Target, a cyclic nucleotide-binding domain-containing protein from Embleya (possibly one domain of it): MFHVSGRIGLIPKQHLDRLLAFGRPVTFEPGTRLFEEDRPARSFWLVEGGSVCLDVHVPGGHPATVETLGPGELVGWSWLFPPYRWHLGGRAVGPVRAVEFDAGAVRAECERDPDFGRAINLVCAQVIADRLQASRLRLLDLYGPHHAANDDLAER

Starting design, a 63-residue minibinder: MSEDELAEIFLRSKDEDLRALFYVYLILRRIYDRNGGNDEEVKKVLEDAEKLFKEVIERRRRR

Co-folded model of the target and the binder:
């Protein structure tokens, strides 16, 4: 039985049940790396217990913490867009319980059933927008004098 | 700014959240247009995303 909260819990029950059917329960020991920058994004997660720390590689330094995600939060968005490769990493801070989804399977179902795809993309947009609002000032400060999304934008 | 210009900015952003939101925005835009513009729930999300994209562009110009 999966525990669902936050905006994901607002998905209509029919579609939520279908989404959860693509999931399986997993656990991670403290310090376990769930995913790494530049690796294929084949999975994503819903945290049920514990915390997952998101980080990015910073030139010349140690990974920088971007955000910490807790129960009810989705981990990972790089599976939504080509080339489906992680743009940040994720690591279990302490013990983590989560639901792990097959990203390819979920994406395929979104394409096969437009009503399901609508429901999933709608809630994903809402969750991402909430997360961006929470981190907006930090992100915009990283844009410095670079005026376009070119190669020398080292945001995060 | 045109949709193509926004795509150059946001689809190439190194910020995973911005790229993901813009991609999802394009999908929802297609869904909205296919329904003849009659989906108020999707419309609200599109408008909220557009506001956020505009704010990012405006703040970038000030730096």
């Amino acid at each position: 039985m999966f525990h669902v909260s936050g905006r994901i819990g607002l998905i209509p029950k029919q579609h939520l049940d279908r989404l959860l059917a693509f999931g399986r329960p997993v656990t991670f020991e403290p310090g376990t790396r769930l995913f790494e920058e530049d690796r294929p994004a084949r999975s994503f997660w819903l945290v049920e217990g514990g915390s997952v720390c998101l980080d990015v590689h910073v030139p010349g330094g140690h990974p920088a913490t971007v955000e910490t995600l807790g129960p009810g939060e989705l981990v990972g968005w790089s599976w939504l867009f080509p080339p489906y490769r992680w743009h940040l990493g994720g690591r279990a801070v302490g013990p983590v319980r989560a639901v792990e989804f097959d990203a390819g399977a979920v994406r395929a179902e979104c394409e096969r059933d437009p009503d399901f795809g609508r429901a999933i993309n709608l809630v994903c947009a809402q969750v991402i927008a909430d997360r961006l609002q929470a981190s907006r000032l930090r992100l915009l400060d990283l844009y410095g004098p670079h005026h376009a999304a070119n190669d020398d934008l080292a945001e995060r | 700014m045109s949709e193509d210009e926004l795509a150059e900015i946001f689809l190439r952003s190194k910020d995973e959240d911005l790229r993901a939101l813009f991609y999802v925005y394009l999908i929802l835009r297609r869904i909205y247009d296919r329904n003849g513009g009659n989906d108020e729930e999707v419309k609200k999300v599109l408008e909220d995303a557009e506001k956020l994209f505009k704010e990012v562009i405006e703040r970038r110009r000030r730096r």

The site combined a helical stretch of the target, from R118 to R136, with a neighbouring patch including W77, S78, L80, F81 and H87. Binder helix 2 lay across both, with L21, V24 and L28 against the target helix, while helix 3 ran alongside, with E41 and E55 forming salt bridges to target R118 and R136. All structures and binding outcomes here were predicted in silico, and none was measured.

Mutations are at binder positions, and their contact partners are target residues. Each trial was compared with the parent sequence, the best design up to that point.

Trial 1. With I31F, the modelled complex seemed more loosely bound. In helix 2, I31 had rested against R118. The phenylalanine kept that contact and reached P114, but the pose shifted, suggesting that the ring was too bulky for the original arrangement.

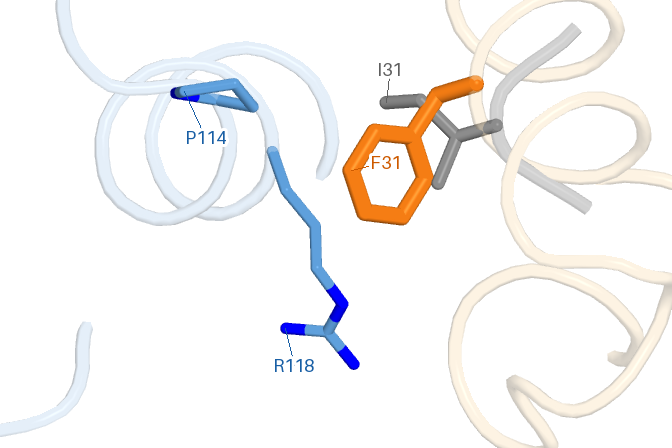
I31F beside target P114 and R118, with the old side chain in gray, the new one in orange and target residues in blue. The close-ups each come from a single predicted structure, whose polar contacts are dashed; only those that persist from model to model count as bonds in the text.

Trial 2. For binding to the target, L28V was predicted to be very harmful. L28, in helix 2, had packed against N121 and L122, whereas the variant could not be placed reliably. Valine is shorter and less favorable in helices, so it may have left this spot underfilled.

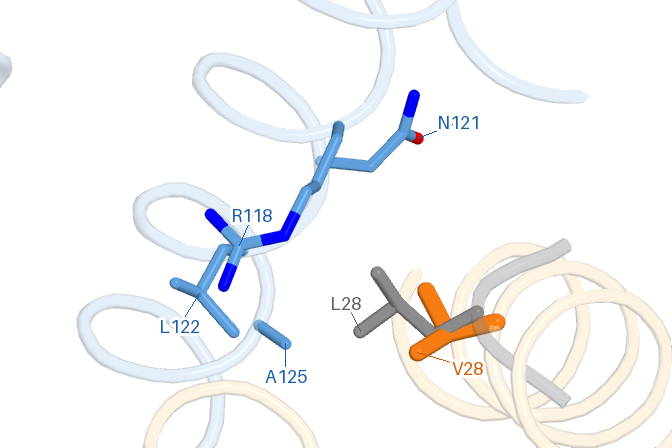
L28V, overlaid on the earlier design's pose, near target R118, N121, L122 and A125.

Trial 3. The change was L28G/R59L, and the predicted hold on the target was far looser. Again, no dependable binding mode emerged. Glycine removed the side chain that met N121 and L122, while R59L removed a positive charge near R136 from helix 3. Trial 2 made position 28 the likelier cause, though the two effects were not separated.

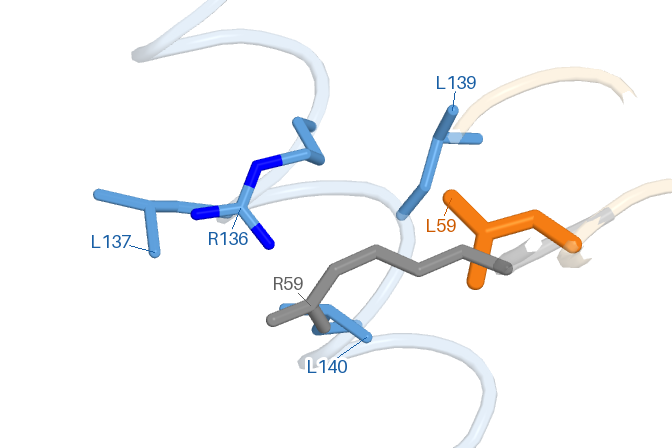
R59L near target R136, L137, L139 and L140.

Trial 4. With D48Q, the modelled complex seemed more tightly bound. D48, in helix 3, had no consistent partner, but glutamine reached A129. The pose shifted, bringing L21 onto A129 and V45 onto A125. A longer, neutral side chain plausibly suited a surface next to the acidic D130. This became the parent sequence.

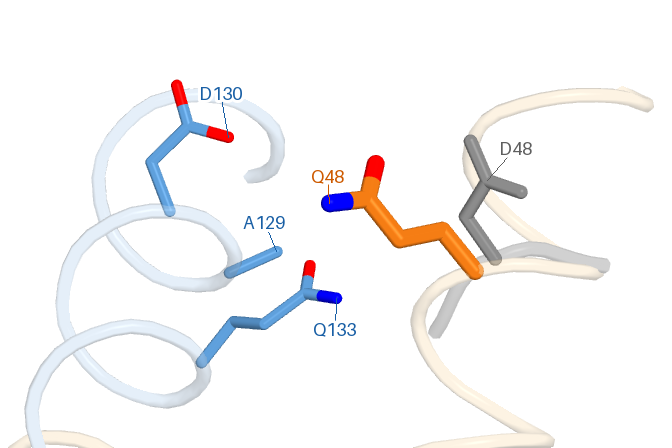
D48Q near target A129, D130 and Q133.

Trial 5. L52I was predicted to benefit binding. In the parent sequence, this helix 3 leucine touched A129 and Q133. Isoleucine kept both and added L132, perhaps because its branching fitted that hydrophobic surface better. Elsewhere, E41 gained packing and a hydrogen bond with H15, and V42 met L122. The mutation was carried forward.

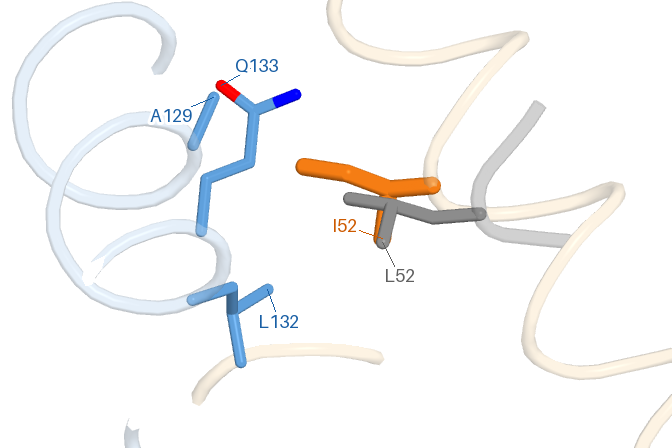
L52I beside target A129, L132 and Q133.

Trial 6. I27T left the predicted hold on the target far looser. Both residues touched N121, but further along helix 2, E16 lost its packing on W77 and its hydrogen bond to the S78 backbone, and D17 lost its hydrogen bond to W77. The smaller, polar threonine may have supported the helix less well against the target.

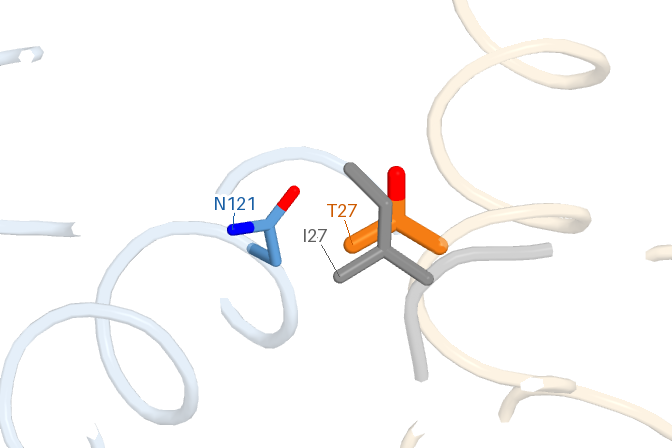
I27T beside target N121.

Trial 7. With L28R, the complex was predicted to be much more loosely bound. The leucine's packing on N121 and L122 gave way to an uncertain placement of the binder. A long, charged side chain was probably no substitute for snug hydrophobic filling, consistent with the other replacements here.

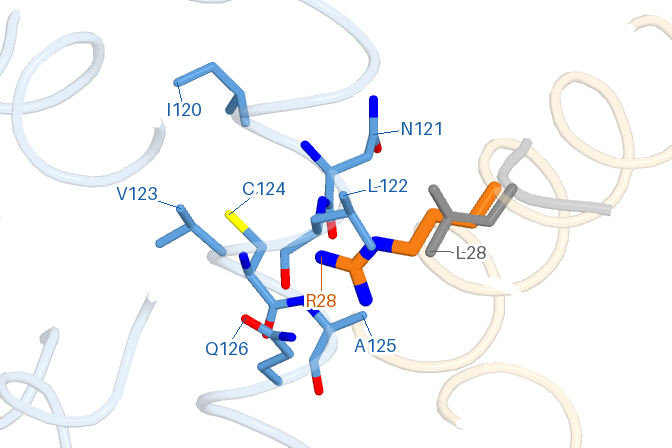
L28R, overlaid on the earlier design's pose, near target residues I120 to Q126.

Trial 8. For predicted binding, R19Y/V45T was inconsequential. In helix 2, tyrosine kept the arginine's packing on F81 and H87 but not its hydrogen bond to H87. In helix 3, threonine kept the valine's contacts with L122 and A125 and added packing and a hydrogen bond with Q126. E16 gained H87, while the E41–H15 and V42–L122 contacts disappeared. Gains and losses may have cancelled, and the parent sequence stayed.

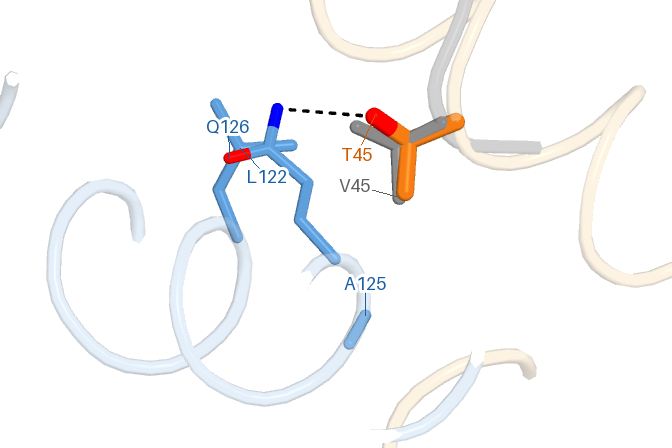
V45T beside target L122, A125 and Q126.

Trial 9. The change was D17S/A20I, both in helix 2, and the modelled hold was looser. Serine escaped the aspartate's like-charge proximity to E67 and still touched L132, but lost I128 and the hydrogen bond to W77. Isoleucine added I128 to the alanine's contacts with W77 and F81. The pose shifted, and E16 lost W77 and the S78 backbone. Either lost anchoring at 17 or crowding at 20 could have been responsible.

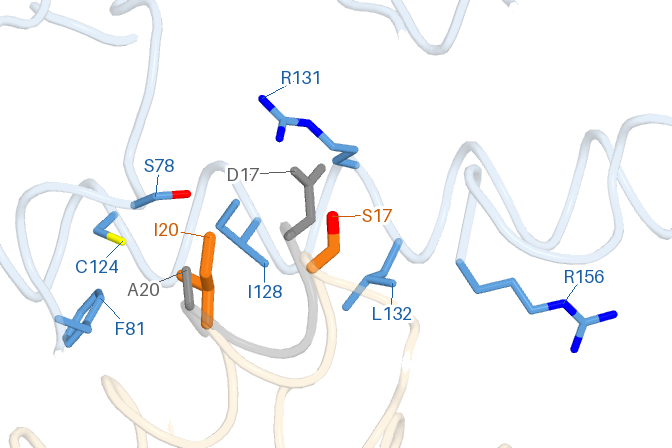
D17S/A20I near target S78, F81, I128, R131 and L132.

Trial 10. With K14Y/R19I, the modelled complex seemed about as tightly bound as before. Loop position 14 had no lasting partner as either residue. I19 retained F81 but lost H87, which E16 picked up as the pose shifted. The E41–H15 and V42–L122 contacts also went. The arginine's hydrogen bond thus appeared dispensable in this combination, which was not kept.

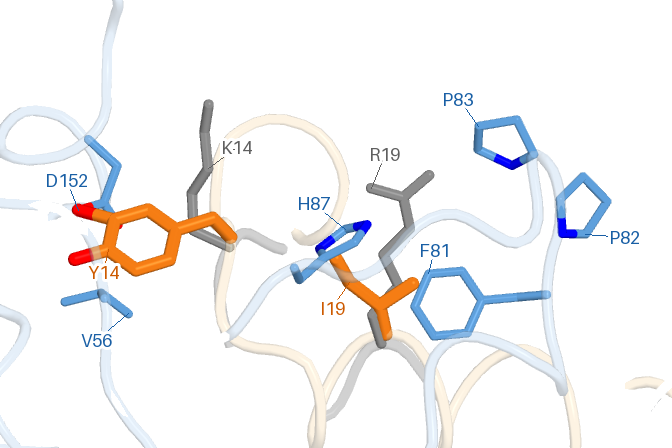
R19I/K14Y near target F81, P82, P83 and H87.

Trial 11. R19K/V45T was predicted to be beneficial for binding. Lysine packed on F81 and H87 without the arginine's hydrogen bond, and threonine again added a hydrogen bond to Q126. The surrounding changes resembled trial 8, though R59 also came near R136. Because only position 19 differed between these variants, lysine appeared preferable to tyrosine there, for reasons the contacts did not reveal. The pair entered the parent sequence.

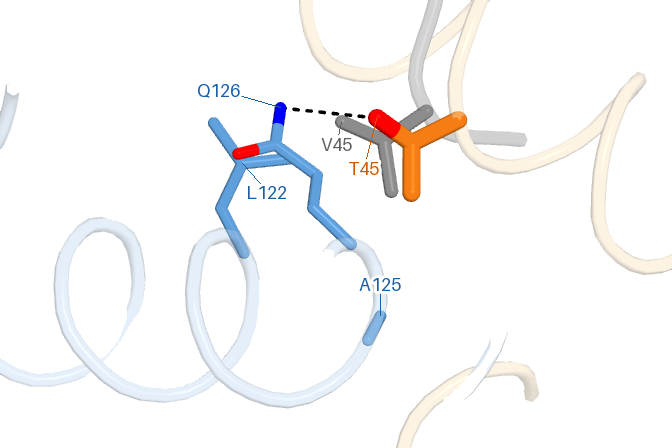
V45T against target L122, A125 and Q126.

Trial 12. D17E made the predicted hold neither tighter nor looser. Glutamate kept the packing on I128 and L132 and reached R131 to form a salt bridge, but remained near the acidic E67. R63 also approached the like-charged R156. Repulsion or the longer side chain's flexibility may have offset the new bridge, and D17 was retained.

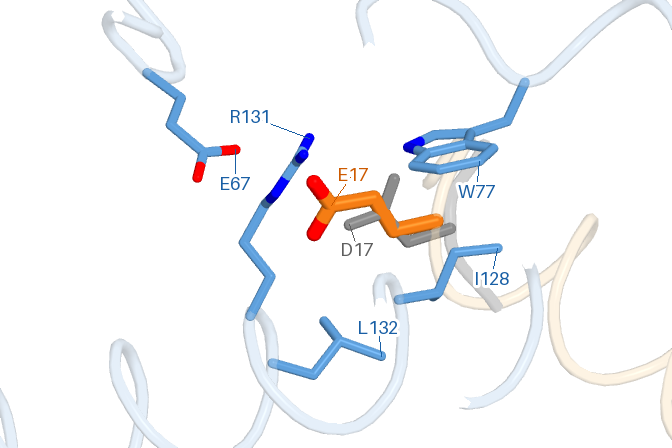
D17E near target E67, W77, I128, R131 and L132.

Trial 13. With K14S, the modelled complex seemed more loosely bound. The lysine had only grazed H87, and serine had no regular partner. Nearby, E16 lost its packing on S78 and D17 lost I128. The effect may have been indirect, through the loop leading into helix 2.

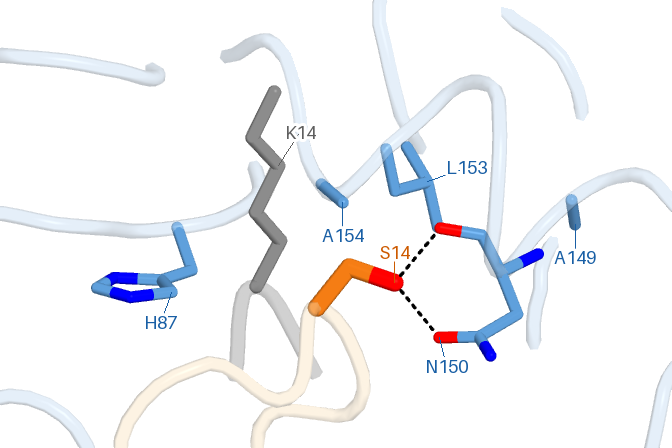
K14S near target H87, A149, N150, L153 and A154.

Trial 14. R63Q was predicted to be inconsequential for binding. Neither residue at the binder's C-terminus made a persistent contact, so the charge there probably mattered little. The parent sequence was unchanged.

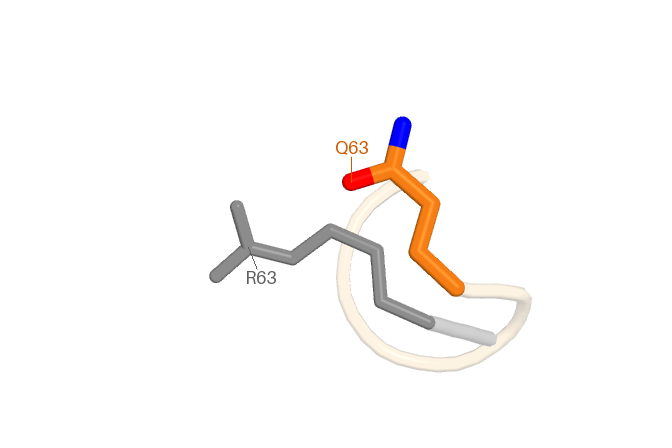
R63Q, with no target residue close enough to be drawn.

Trial 15. The change was T45I, and the predicted hold was looser. Isoleucine still touched L122 and Q126 but lost A125 and could not make the threonine's hydrogen bond to Q126. A new D17–R131 salt bridge did not compensate. This suggested that a small side chain with a hydroxyl suited the spot better than extra hydrophobic bulk.

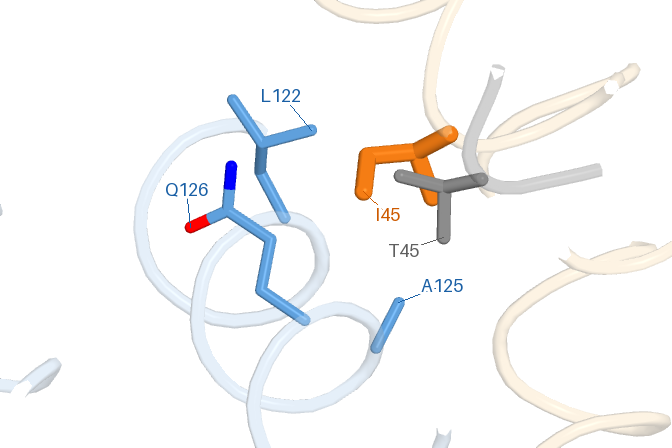
T45I beside target L122, A125 and Q126.

Trial 16. With K14S/V24I, the modelled complex seemed less tightly bound. Position 14 brushed H87 before and after. In helix 2, I24 added C124 to the valine's contacts with L80, N121 and A125, while T45 lost A125. K14S had been unfavorable alone, so V24I evidently did not rescue it, but its own effect remained unclear.

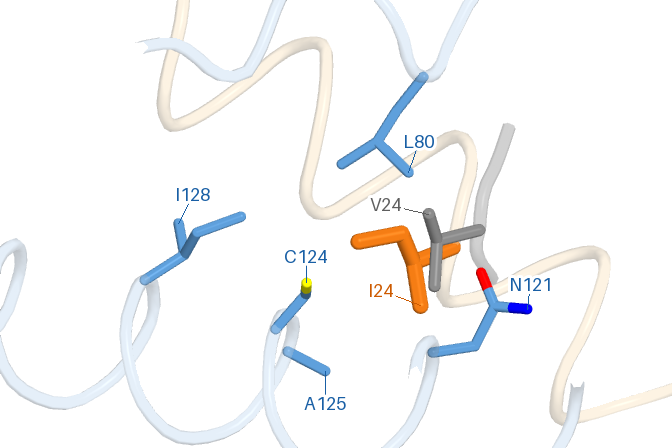
V24I near target L80, N121, C124, A125 and I128.

Trial 17. For binding, K19Y/I27T was predicted to be harmful. Position 19 still packed on F81 and H87, and position 27 on N121, so the contacts did not explain the decline. It agreed with the earlier results for T27 and for Y19 relative to K19, without showing how much each contributed.

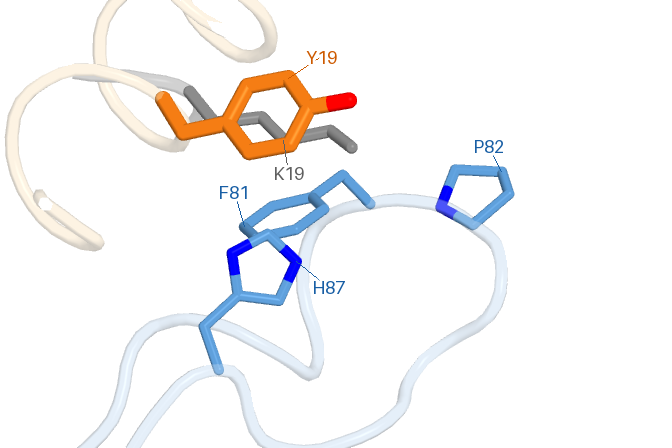
K19Y near target F81, P82 and H87.

Trial 18. I52F made the predicted hold far looser. Of the isoleucine's partners, A129, L132 and Q133, phenylalanine kept only L132. L21 gained L132, but E16 lost its packing on W77 and its hydrogen bonds to the W77 and S78 backbone. The ring was probably too large, disturbing the fit well beyond its own position.

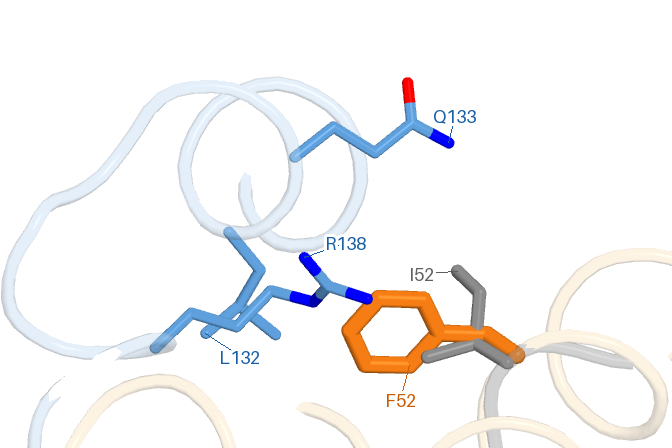
I52F near target L132, Q133 and R138, with the old binder overlaid on the new pose.

The best design came from trial 11 and carried R19K/V45T/D48Q/L52I. It was predicted to bind far better than the starting design, with a confidently modelled interface.

Final sequence: MSEDELAEIFLRSKDEDLKALFYVYLILRRIYDRNGGNDEEVKKTLEQAEKIFKEVIERRRRR

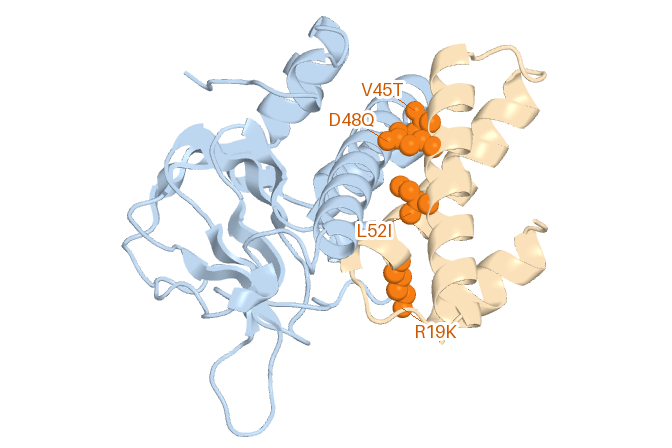
The whole final complex, with the target in pale blue, the binder in pale orange and side chains that differ from the start as orange spheres.

For this target, the predictions favored a closely fitted aliphatic face on binder helix 2. Leucine at 28, against target N121 and L122, tolerated none of the replacements tried, and isoleucine was preferred to threonine at 27 and to phenylalanine at 31. L21 and V24 filled out this face around target A125. Near the start of the helix, E16 hydrogen-bonded to target W77 and S78, contacts that eroded in several poorer variants. Position 17 accepted either acidic residue, and lysine suited position 19 against target F81 and H87.

On helix 3, the predictions favored threonine at 45 for target Q126, isoleucine at 52 for A129, L132 and Q133, and neutral glutamine at 48, which in the final model hydrogen-bonded to D130 and Q133. Acidic D39, E41 and E55 paired with target R118 and R136, although their importance was not tested. The changes to avoid were shrinking or charging position 28, threonine at 27, phenylalanine at 31 or 52, isoleucine at 45 and serine at 14.